# A nanobody against a halocyanin domain-containing protein

The starting design is a 124-residue nanobody set against a largely loop-built surface of its target, a halocyanin domain-containing protein from Halorubraceae.

Target sequence: MTASGLLRRRRFARYAGTALTISLTGCTGGEDESLPESDDTASTAEGLVDRTGQDRVTVEVGAGADGVQFAPAEIRISVGTTVIWEWTGRGGGHNVVEAEGTFVSHEDRGTTDEAGYTFEHMFDETGSYEYVCQPHAKQGMSGSVDVIA

Starting nanobody: QVQLVESGGGLVQAGGSLRLSCAASRRSLFFLTMAWFRQAPGKEREFVAKISGLDDSTTYGDSVKGRFTISRDNAEYLVYLQMDSLKPEDTAVYYCAAGSIFIREFRPEDAKYWGQGTQVTVSS

Predicted starting complex, target first:
Amino acid sequence: MTASGLLRRRRFARYAGTALTISLTGCTGGEDESLPESDDTASTAEGLVDRTGQDRVTVEVGAGADGVQFAPAEIRISVGTTVIWEWTGRGGGHNVVEAEGTFVSHEDRGTTDEAGYTFEHMFDETGSYEYVCQPHAKQGMSGSVDVIA
Amino acid sequence: QVQLVESGGGLVQAGGSLRLSCAASRRSLFFLTMAWFRQAPGKEREFVAKISGLDDSTTYGDSVKGRFTISRDNAEYLVYLQMDSLKPEDTAVYYCAAGSIFIREFRPEDAKYWGQGTQVTVSS
């Protein structure tokens, strides 16, 4: 079970007849290009999602059936990547707190439940960064960022 | 560079009280699991109290249970050690320490950050 995998070519299957890729918005609920949620995201070890080579990577806060997950929960990125945590508004109040204090979303030890709220961090050093949502940590709401050169 | 700074040490009579404070150089460190340790001359550094960065649960060393209280002040971004019913045996340099929010049993080697220490002297 090797961490690095071959990213499978994204299959773009947008609503009958459209060939438009997601590149226009850089977003991609769709699928394309280097892009994400379709089945094309490489998963190298049970949920590790490889996003190396991307400048900006989004993680949902409040994902899953109960709204108490980060999605993708485990990512690999290149040094220099900015990760954007974006709240879905589901699951109640959430925050993002890195285990050793490298980054925290709310300096007042608070949370928010507002859909569309974002928190960003640019990773300028290699390493492994684990984080949690404090109110939901016992429910398994945690994630990790593996930063490689 | 100093990441944690203790204050509030001093001389106090036996039976008295003193409150120590620990400030972090950045607010994100305030989220960590925080602990107080102490070291008397010629002795090893001894665990005093811990407050979890995850859920604010507290634990205490046996020699201070019931007399000392650790707490977190979110408005001032400080961690306190309230020390009551002080004894001459409590005389030591007191250190604030911080480490991962996942620490359960806080040992000195688990600390990522240490303060410089503040002297507490309890006279008979």
């Amino acid at each position: 079970m090797t961490a690095s995998g071959l990213l499978r070519r994204r299959r773009f299957a947008r609503y009958a007849g459209t060939a438009l890729t997601i590149s226009l918005t850089g977003c991609t609920g769709g699928e394309d290009e280097s892009l994400p949620e379709s089945d094309d995201t490489a998963s190298t070890a049970e949920g590790l999602v490889d996003r190396t080579g991307q400048d900006r990577v989004t993680v949902e806060v409040g994902a899953g059936a109960d709204g108490v997950q980060f999605a993708p929960a485990e990512i690999r990125i290149s040094v220099g990547t900015t990760v954007i945590w974006e709240w879905t508004g589901r699951g109640g109040g959430h925050n993002v707190v890195e285990a050793e204090g490298t980054f925290v979303s709310h300096e007042d030890r608070g949370t928010t439940d507002e859909a569309g709220y974002t928190f960003e961090h640019m990773f300028d050093e290699t390493g492994s960064y684990e984080y949690v949502c404090q109110p939901h940590a016992k429910q398994g709401m945690s994630g990790s960022v593996d930063v490689i050169a | 560079q100093v990441q944690l700074v203790e204050s509030g040490g001093g001389l106090v009579q036996a039976g008295g009280s003193l409150r120590l404070s620990c400030a972090a150089s950045r607010r994100s460190l305030f989220f960590l699991t925080m602990a107080w340790f102490r070291q008397a001359p010629g002795k090893e550094r001894e665990f005093v109290a811990k407050i979890s960065g995850l859920d604010d649960s507290t634990t205490y060393g046996d020699s201070v249970k019931g007399r000392f209280t650790i707490s977190r002040d979110n408005a001032e971004y400080l961690v306190y050690l309230q020390m009551d019913s002080l004894k001459p045996e409590d005389t030591a340099v007191y250190y604030c320490a911080a480490g991962s929010i996942f620490i359960r049993e806080f040992r000195p080697e688990d600390a990522k950050y240490w303060g410089q220490g503040t002297q507490v002297t309890v006279s008979s």

CDR1 lies across target Gly101, Val104, Glu107 and Arg109. CDR2 reaches target Arg109, Gln134 and Ala137, while CDR3 meets target Ala99, Glu100 and Val132. Numbering is sequential along each chain, not by an antibody scheme.

All structures and binding outcomes here are computed, not measured. Each variant mutates the nanobody and is compared with the reference, the best design so far.

## R26H/I101A

Arg26 in CDR1 hydrogen-bonds to the backbone of target Gly101, and Ile101 in CDR3 rests against target Ala99. The variant is predicted to bind worse. Ala101 keeps its backbone bond to target Ala99, but His26 makes no lasting contact and nanobody Ser28 also releases target Gly101, possibly loosening CDR1.

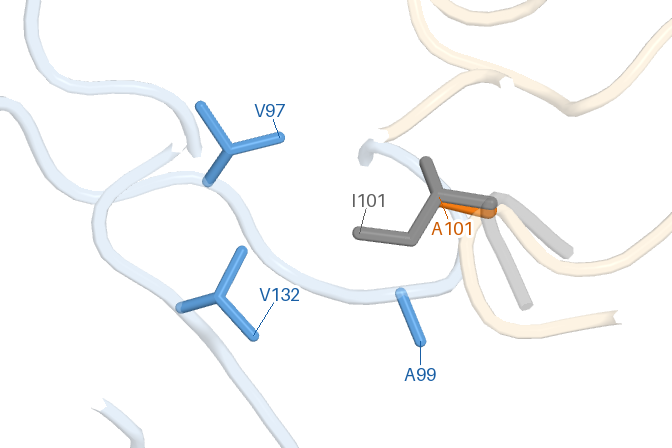
I101A beside target Val97, Ala99 and Val132, with the old side chain gray, the new one orange and target residues blue. Throughout, dashed lines are the polar contacts of just the one model drawn; the text goes by what most predictions agree on, which may be fewer bonds.

## G53V/S100N

The backbone of Gly53 in CDR2 bonds to target Gln134, while Ser100 in CDR3 grazes target Ala99. Together the mutations are predicted to be deleterious. Asn100 gains a hydrogen bond to target Glu100, but nanobody Phe30 and Arg72 lose contacts with target Arg109. Branched valine may crowd this region.

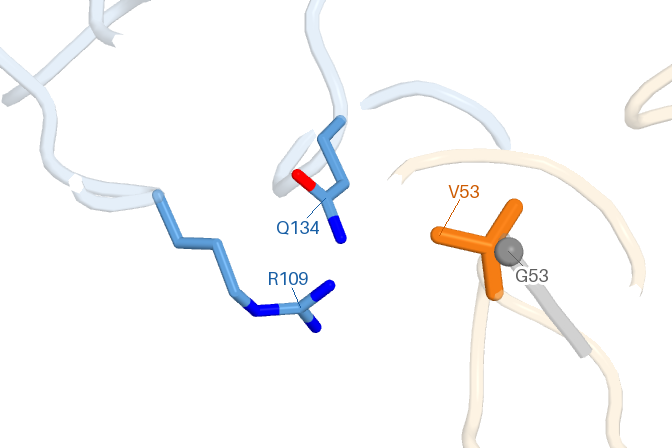
G53V with target Arg109 and Gln134.

## F30K/F31P

In CDR1, Phe30 lies against target Arg109, and Phe31 covers target Val97, Val104, Glu107 and Arg109. By the model, this variant is less likely to bind. Lys30 forms salt bridges with target Glu107 and Asp108, but Pro31 retains only target Val97 and the pose shifts. Proline's backbone restriction may contribute.

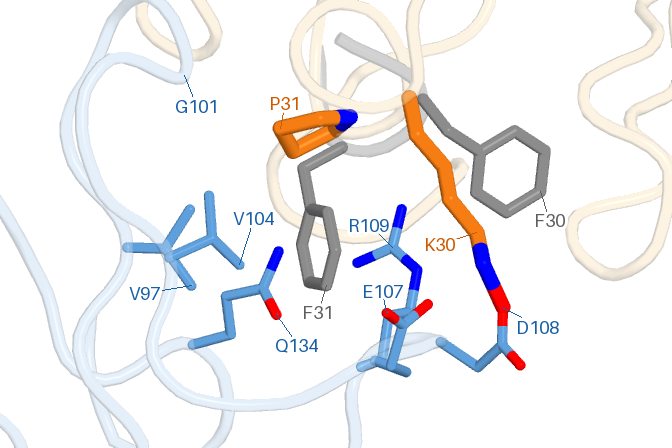
F30K/F31P with target Val97, Val104, Glu107, Asp108 and Arg109.

## S28R/L29M/L32V/G53K

In CDR1, Ser28 touches target Gly101 and Val104, Leu29 has no regular partner, and Leu32 meets target Glu100. Gly53 bonds to target Gln134. The set is predicted to destabilize the complex. CDR1 keeps most contacts, but nanobody Asp56 loses its salt bridge to target Arg109, perhaps because Lys53 brings bulk and positive charge nearby.

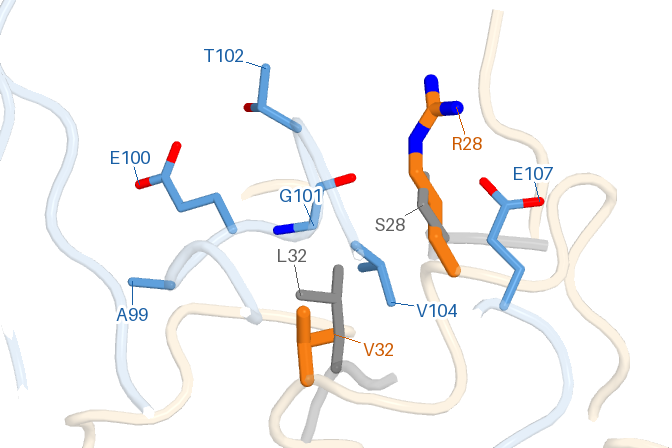
S28R and L32V with target Glu100, Gly101 and Val104.

## F30V/S100I

Phe30 contacts target Arg109 and bonds to it through its backbone; Ser100 brushes target Ala99. Predicted binding is much worse. Ile100 settles against target Ala99 and Glu100, but Val30 scarcely reaches target Arg109. An aromatic ring can stack with arginine as valine cannot, though either mutation could be responsible.

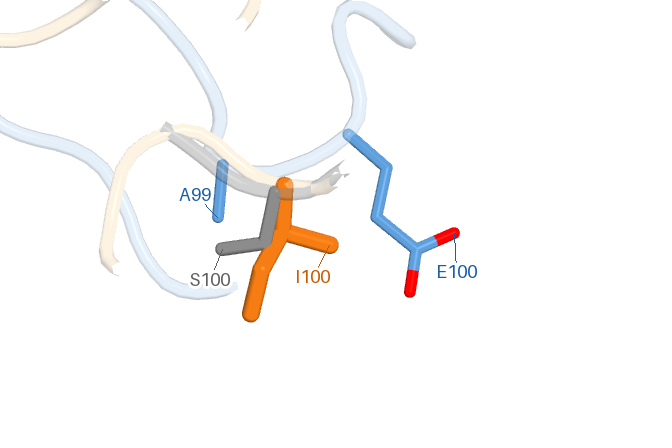
F30V/S100I, showing position 100 with target Ala99 and Glu100.

## S28T/M34I/S100N/R104T

Ser28 bonds to the target Gly101 backbone and Ser100 lightly touches target Ala99. Met34 in CDR1 and Arg104 in CDR3 have no persistent contacts. The variant is predicted to bind better and becomes the reference.

Thr28 preserves serine's contacts, Asn100 hydrogen-bonds to target Glu100, and the nanobody Gly53 backbone gains a bond to target Arg109. An amide suits a carboxylate partner, but S100N also appeared in a losing pair, and no mutation here can be credited alone.

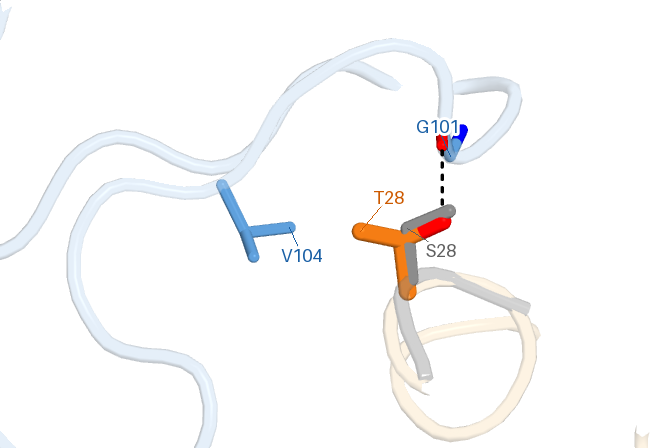
S28T with target Gly101 and Val104, the old binder overlaid on the new pose.

## E105R

Glu105 in CDR3 has no steady partner on the target. Reversing its charge is predicted to be neutral, and the reference stands. Arg105 finds no partner either, which may explain the indifference.

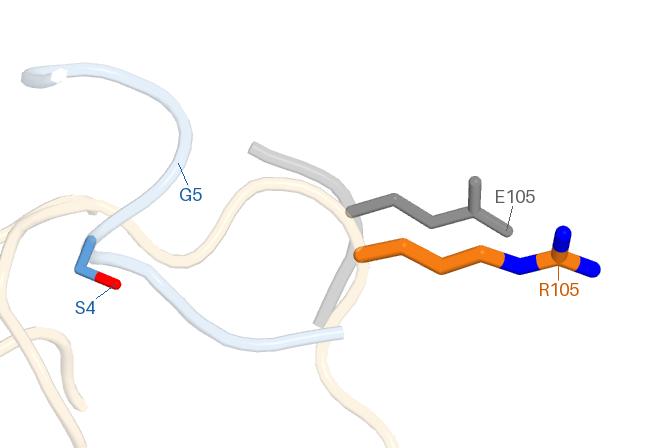
E105R with target Ser4 and Gly5.

## R27N/L54A/R107N/D110F

Arg27 in CDR1 forms a salt bridge with target Glu107, and Leu54 in CDR2 leans on target Ala137. Arg107 and Asp110 in CDR3 make no stable contact. The combination is predicted to be deleterious. Asn27 and Ala54 only skim the target, and the bond from nanobody Gly53 to target Arg109 disappears. Shortening the contacting side chains is a plausible cause.

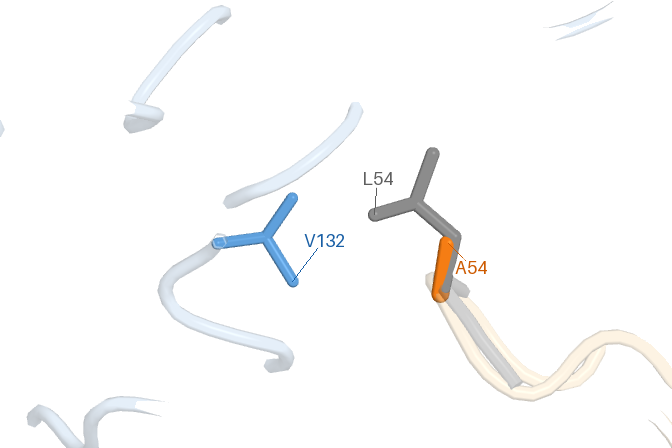
L54A near target Val132, the old binder overlaid on the new pose.

## L54T

Here only Leu54, the partner of target Ala137, changes. The mutation is predicted to destabilize the complex. Thr54 makes glancing contact with target Gln134 and Ala137, and nanobody Gly53 again releases target Arg109. As with alanine, a shorter side chain seems unable to replace leucine's hydrophobic reach.

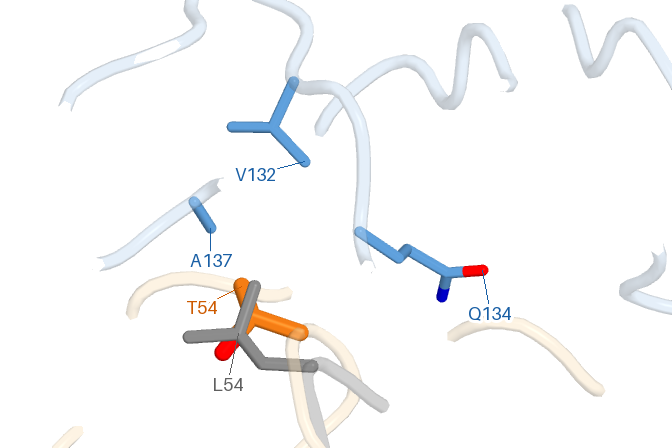
L54T with target Val132, Gln134 and Ala137.

## N100Y

Asn100 sits against target Ala99 and Glu100, hydrogen-bonding to the latter. With tyrosine, the nanobody is predicted to bind worse. The ring keeps the packing but bonds to target Glu130 instead, suggesting that the closer partnership with target Glu100 is worth more.

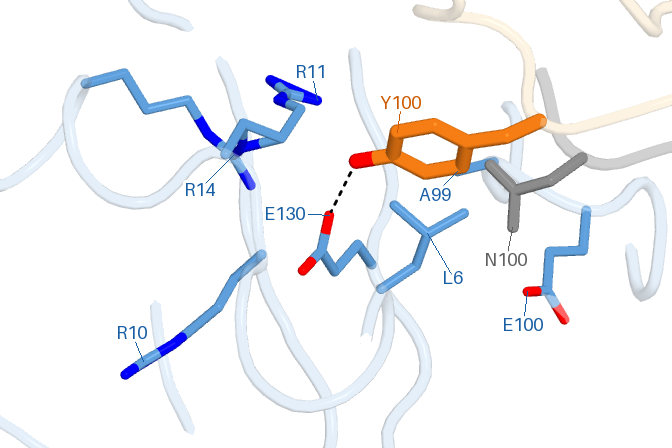
N100Y with target Ala99, Glu100 and Glu130.

## S57E/E105R

Neither Ser57 in CDR2 nor Glu105 in CDR3 holds a contact with the target. The pair is predicted to be beneficial and is carried forward. The new residues make no steady contacts either, so the interface offers no explanation. Since E105R alone was neutral, the gain presumably comes from S57E or the combination.

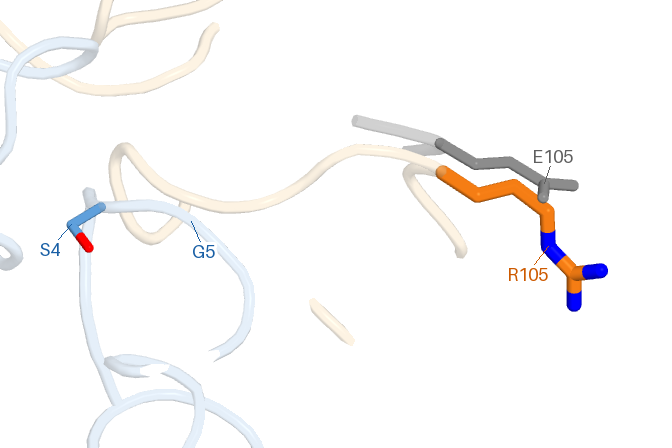
E105R with target Ser4 and Gly5.

## F31A

Phe31 spreads over target Val97, Val104, Glu107 and Arg109. The alanine variant is more likely to bind, by the model, and becomes the reference.

Ala31 still touches target Val104, and its backbone now bonds to target Arg109, while nanobody Arg27 nestles against target Glu107. Removing the ring may let the loop seat more closely, so an extensive contact need not be a good fit. Unlike the proline tried earlier, alanine also keeps an ordinary backbone.

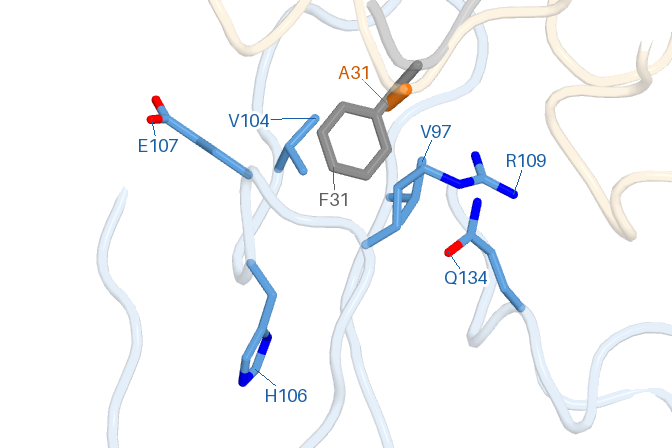
F31A with target Val97, Val104, Glu107 and Arg109.

## N100Y/K112D

In CDR3, Asn100 hydrogen-bonds to target Glu100 and Lys112 forms a salt bridge with it. The variant is far less likely to bind, by the model, which cannot place it reliably. N100Y was already unfavorable, and Asp112 probably adds repulsion by facing one acid with another.

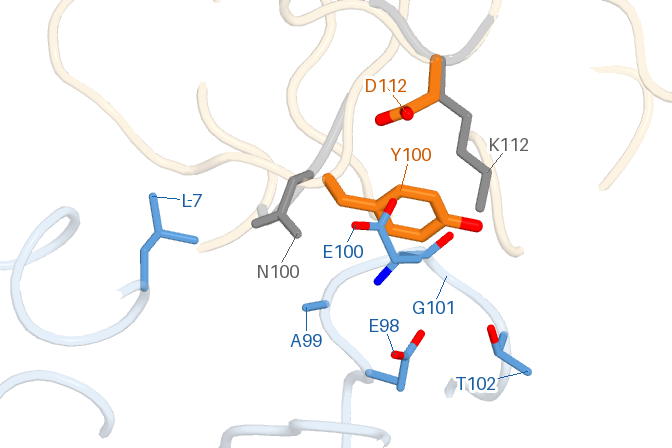
N100Y/K112D near target Glu98, Ala99 and Glu100, the variant overlaid on the earlier design's pose.

## G53T/I101V

The Gly53 backbone bonds to target Arg109 and Gln134, and Ile101 contacts target Val97 and Ala99. The pair is predicted to be strongly deleterious. Val101 loses target Val97, the pose moves, and nanobody Thr28 leaves target Gly101 and Val104. Thr53 still bonds to both partners, but every replacement of Gly53 has accompanied a loss, hinting at limited room.

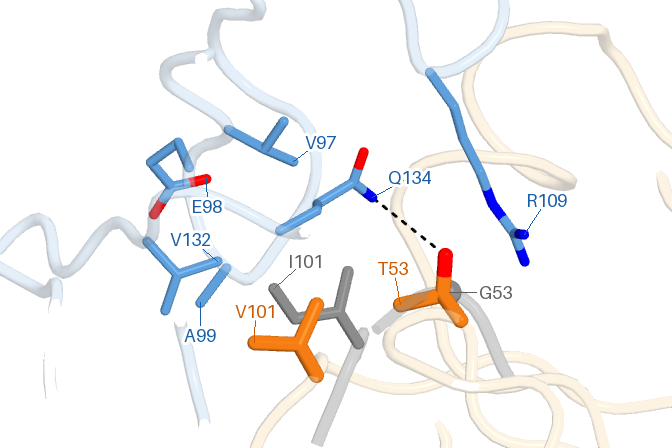
G53T/I101V with target Val97, Ala99, Arg109 and Gln134.

## L32N/D56Y

Leu32 lies against target Glu100, and Asp56 in CDR2 pairs with the charge of target Arg109. These mutations are predicted to destabilize the complex severely. Asn32 loses contact, Tyr56 offers packing in place of the salt bridge, and the nanobody shifts, detaching Thr28. Both losses could contribute.

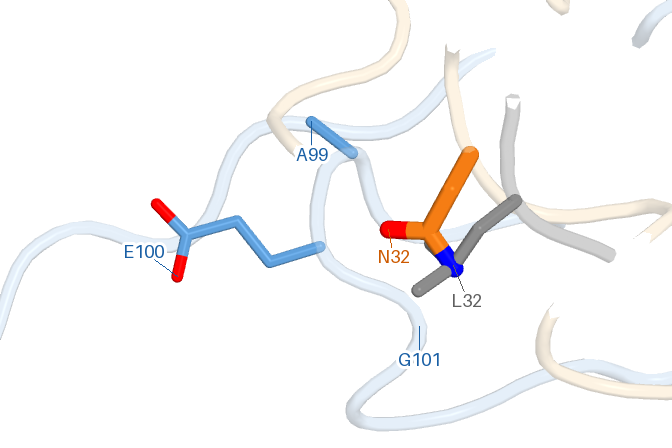
L32N with target Ala99, Glu100 and Gly101.

## F102Y/K112N

Phe102 in CDR3 touches target Leu6, Ala99 and Val132, while Lys112 pairs with target Glu100. Predicted binding is essentially unchanged, so the reference stays. Tyr102 retains only target Ala99, and Asn112 hydrogen-bonds to target Glu100. A neutral donor may suffice at position 112, unless the mutations offset each other.

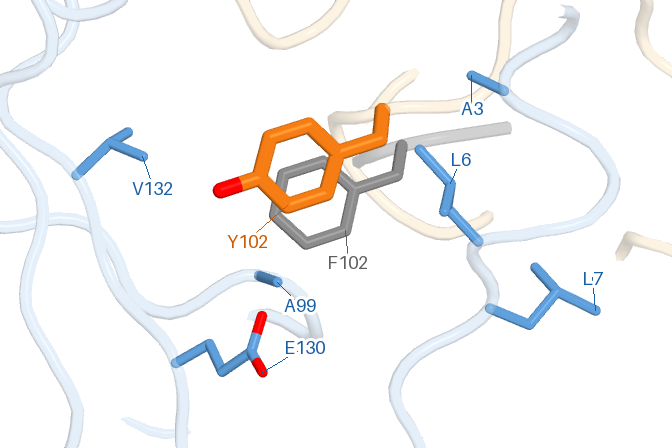
F102Y with target Leu6, Ala99 and Val132.

## A31L/D56Y

Ala31 touches target Val104 and bonds to target Arg109, the salt-bridge partner of Asp56. The variant is predicted to bind much worse. Leu31 loses the backbone bond, and Tyr56 substitutes a hydrogen bond and packing for the charge pair. Renewed bulk at 31 may hurt, but D56Y is common to both this and an earlier large loss.

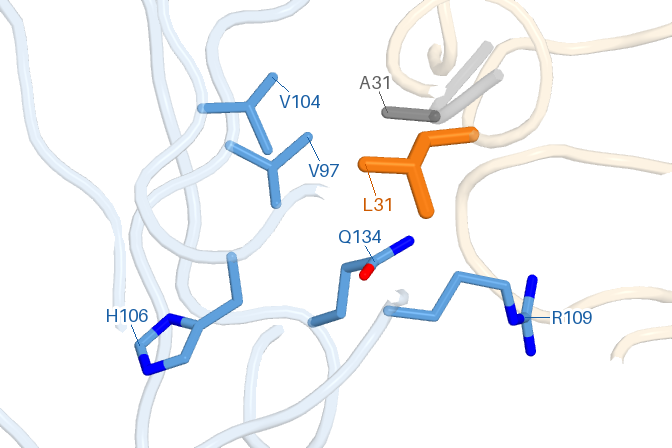
A31L with target Val97, Val104 and Arg109.

## I101M

Ile101 contacts target Val97 and Ala99, bonding backbone to backbone with the latter. Methionine is predicted to be deleterious. It keeps these contacts and adds target Val132, yet the pose shifts and nanobody Thr28 loses target Gly101 and Val104. The longer side chain apparently gains locally at the expense of CDR1.

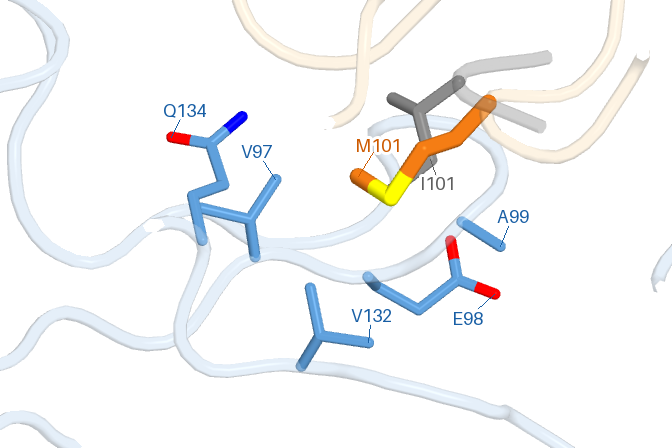
I101M with target Val97, Ala99 and Val132.

## The final design

The best design carries S28T/F31A/M34I/S57E/S100N/R104T/E105R. It is predicted to bind far better than the start, with a confidently modelled interface.

Final nanobody: QVQLVESGGGLVQAGGSLRLSCAASRRTLFALTIAWFRQAPGKEREFVAKISGLDDETTYGDSVKGRFTISRDNAEYLVYLQMDSLKPEDTAVYYCAAGNIFITRFRPEDAKYWGQGTQVTVSS

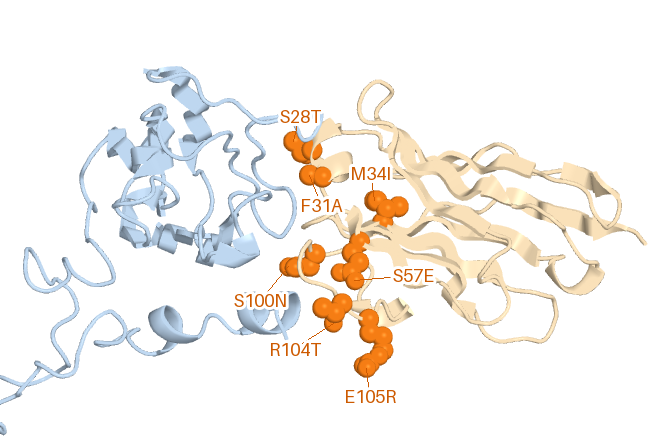
The final complex, with the target pale blue, the nanobody pale orange and side chains that differ from the start as orange spheres.

## What this target wants

The predictions favor surrounding target Arg109 with an acid at nanobody position 56, an aromatic ring at 30, and backbone hydrogen bonds from small residues, Ala31 and Gly53. Target Glu100 suits hydrogen-bond donors at nanobody positions 100 and 112, with Leu32 alongside. A small hydroxyl-bearing residue at 28 holds target Gly101 and Val104, and nanobody Arg27 lies against target Glu107.

Hydrophobic fit appears specific: nanobody Leu54 reaches target Ala137, and Ile101 meets target Val97 and Ala99, with an aromatic neighbor at 102.

The predictions disfavor bulk at 31, shorter side chains at 54, tyrosine at 100 and methionine at 101. On evidence from combined mutations only, they also discourage replacing Gly53, Phe30 or Asp56, or putting an acid at 112.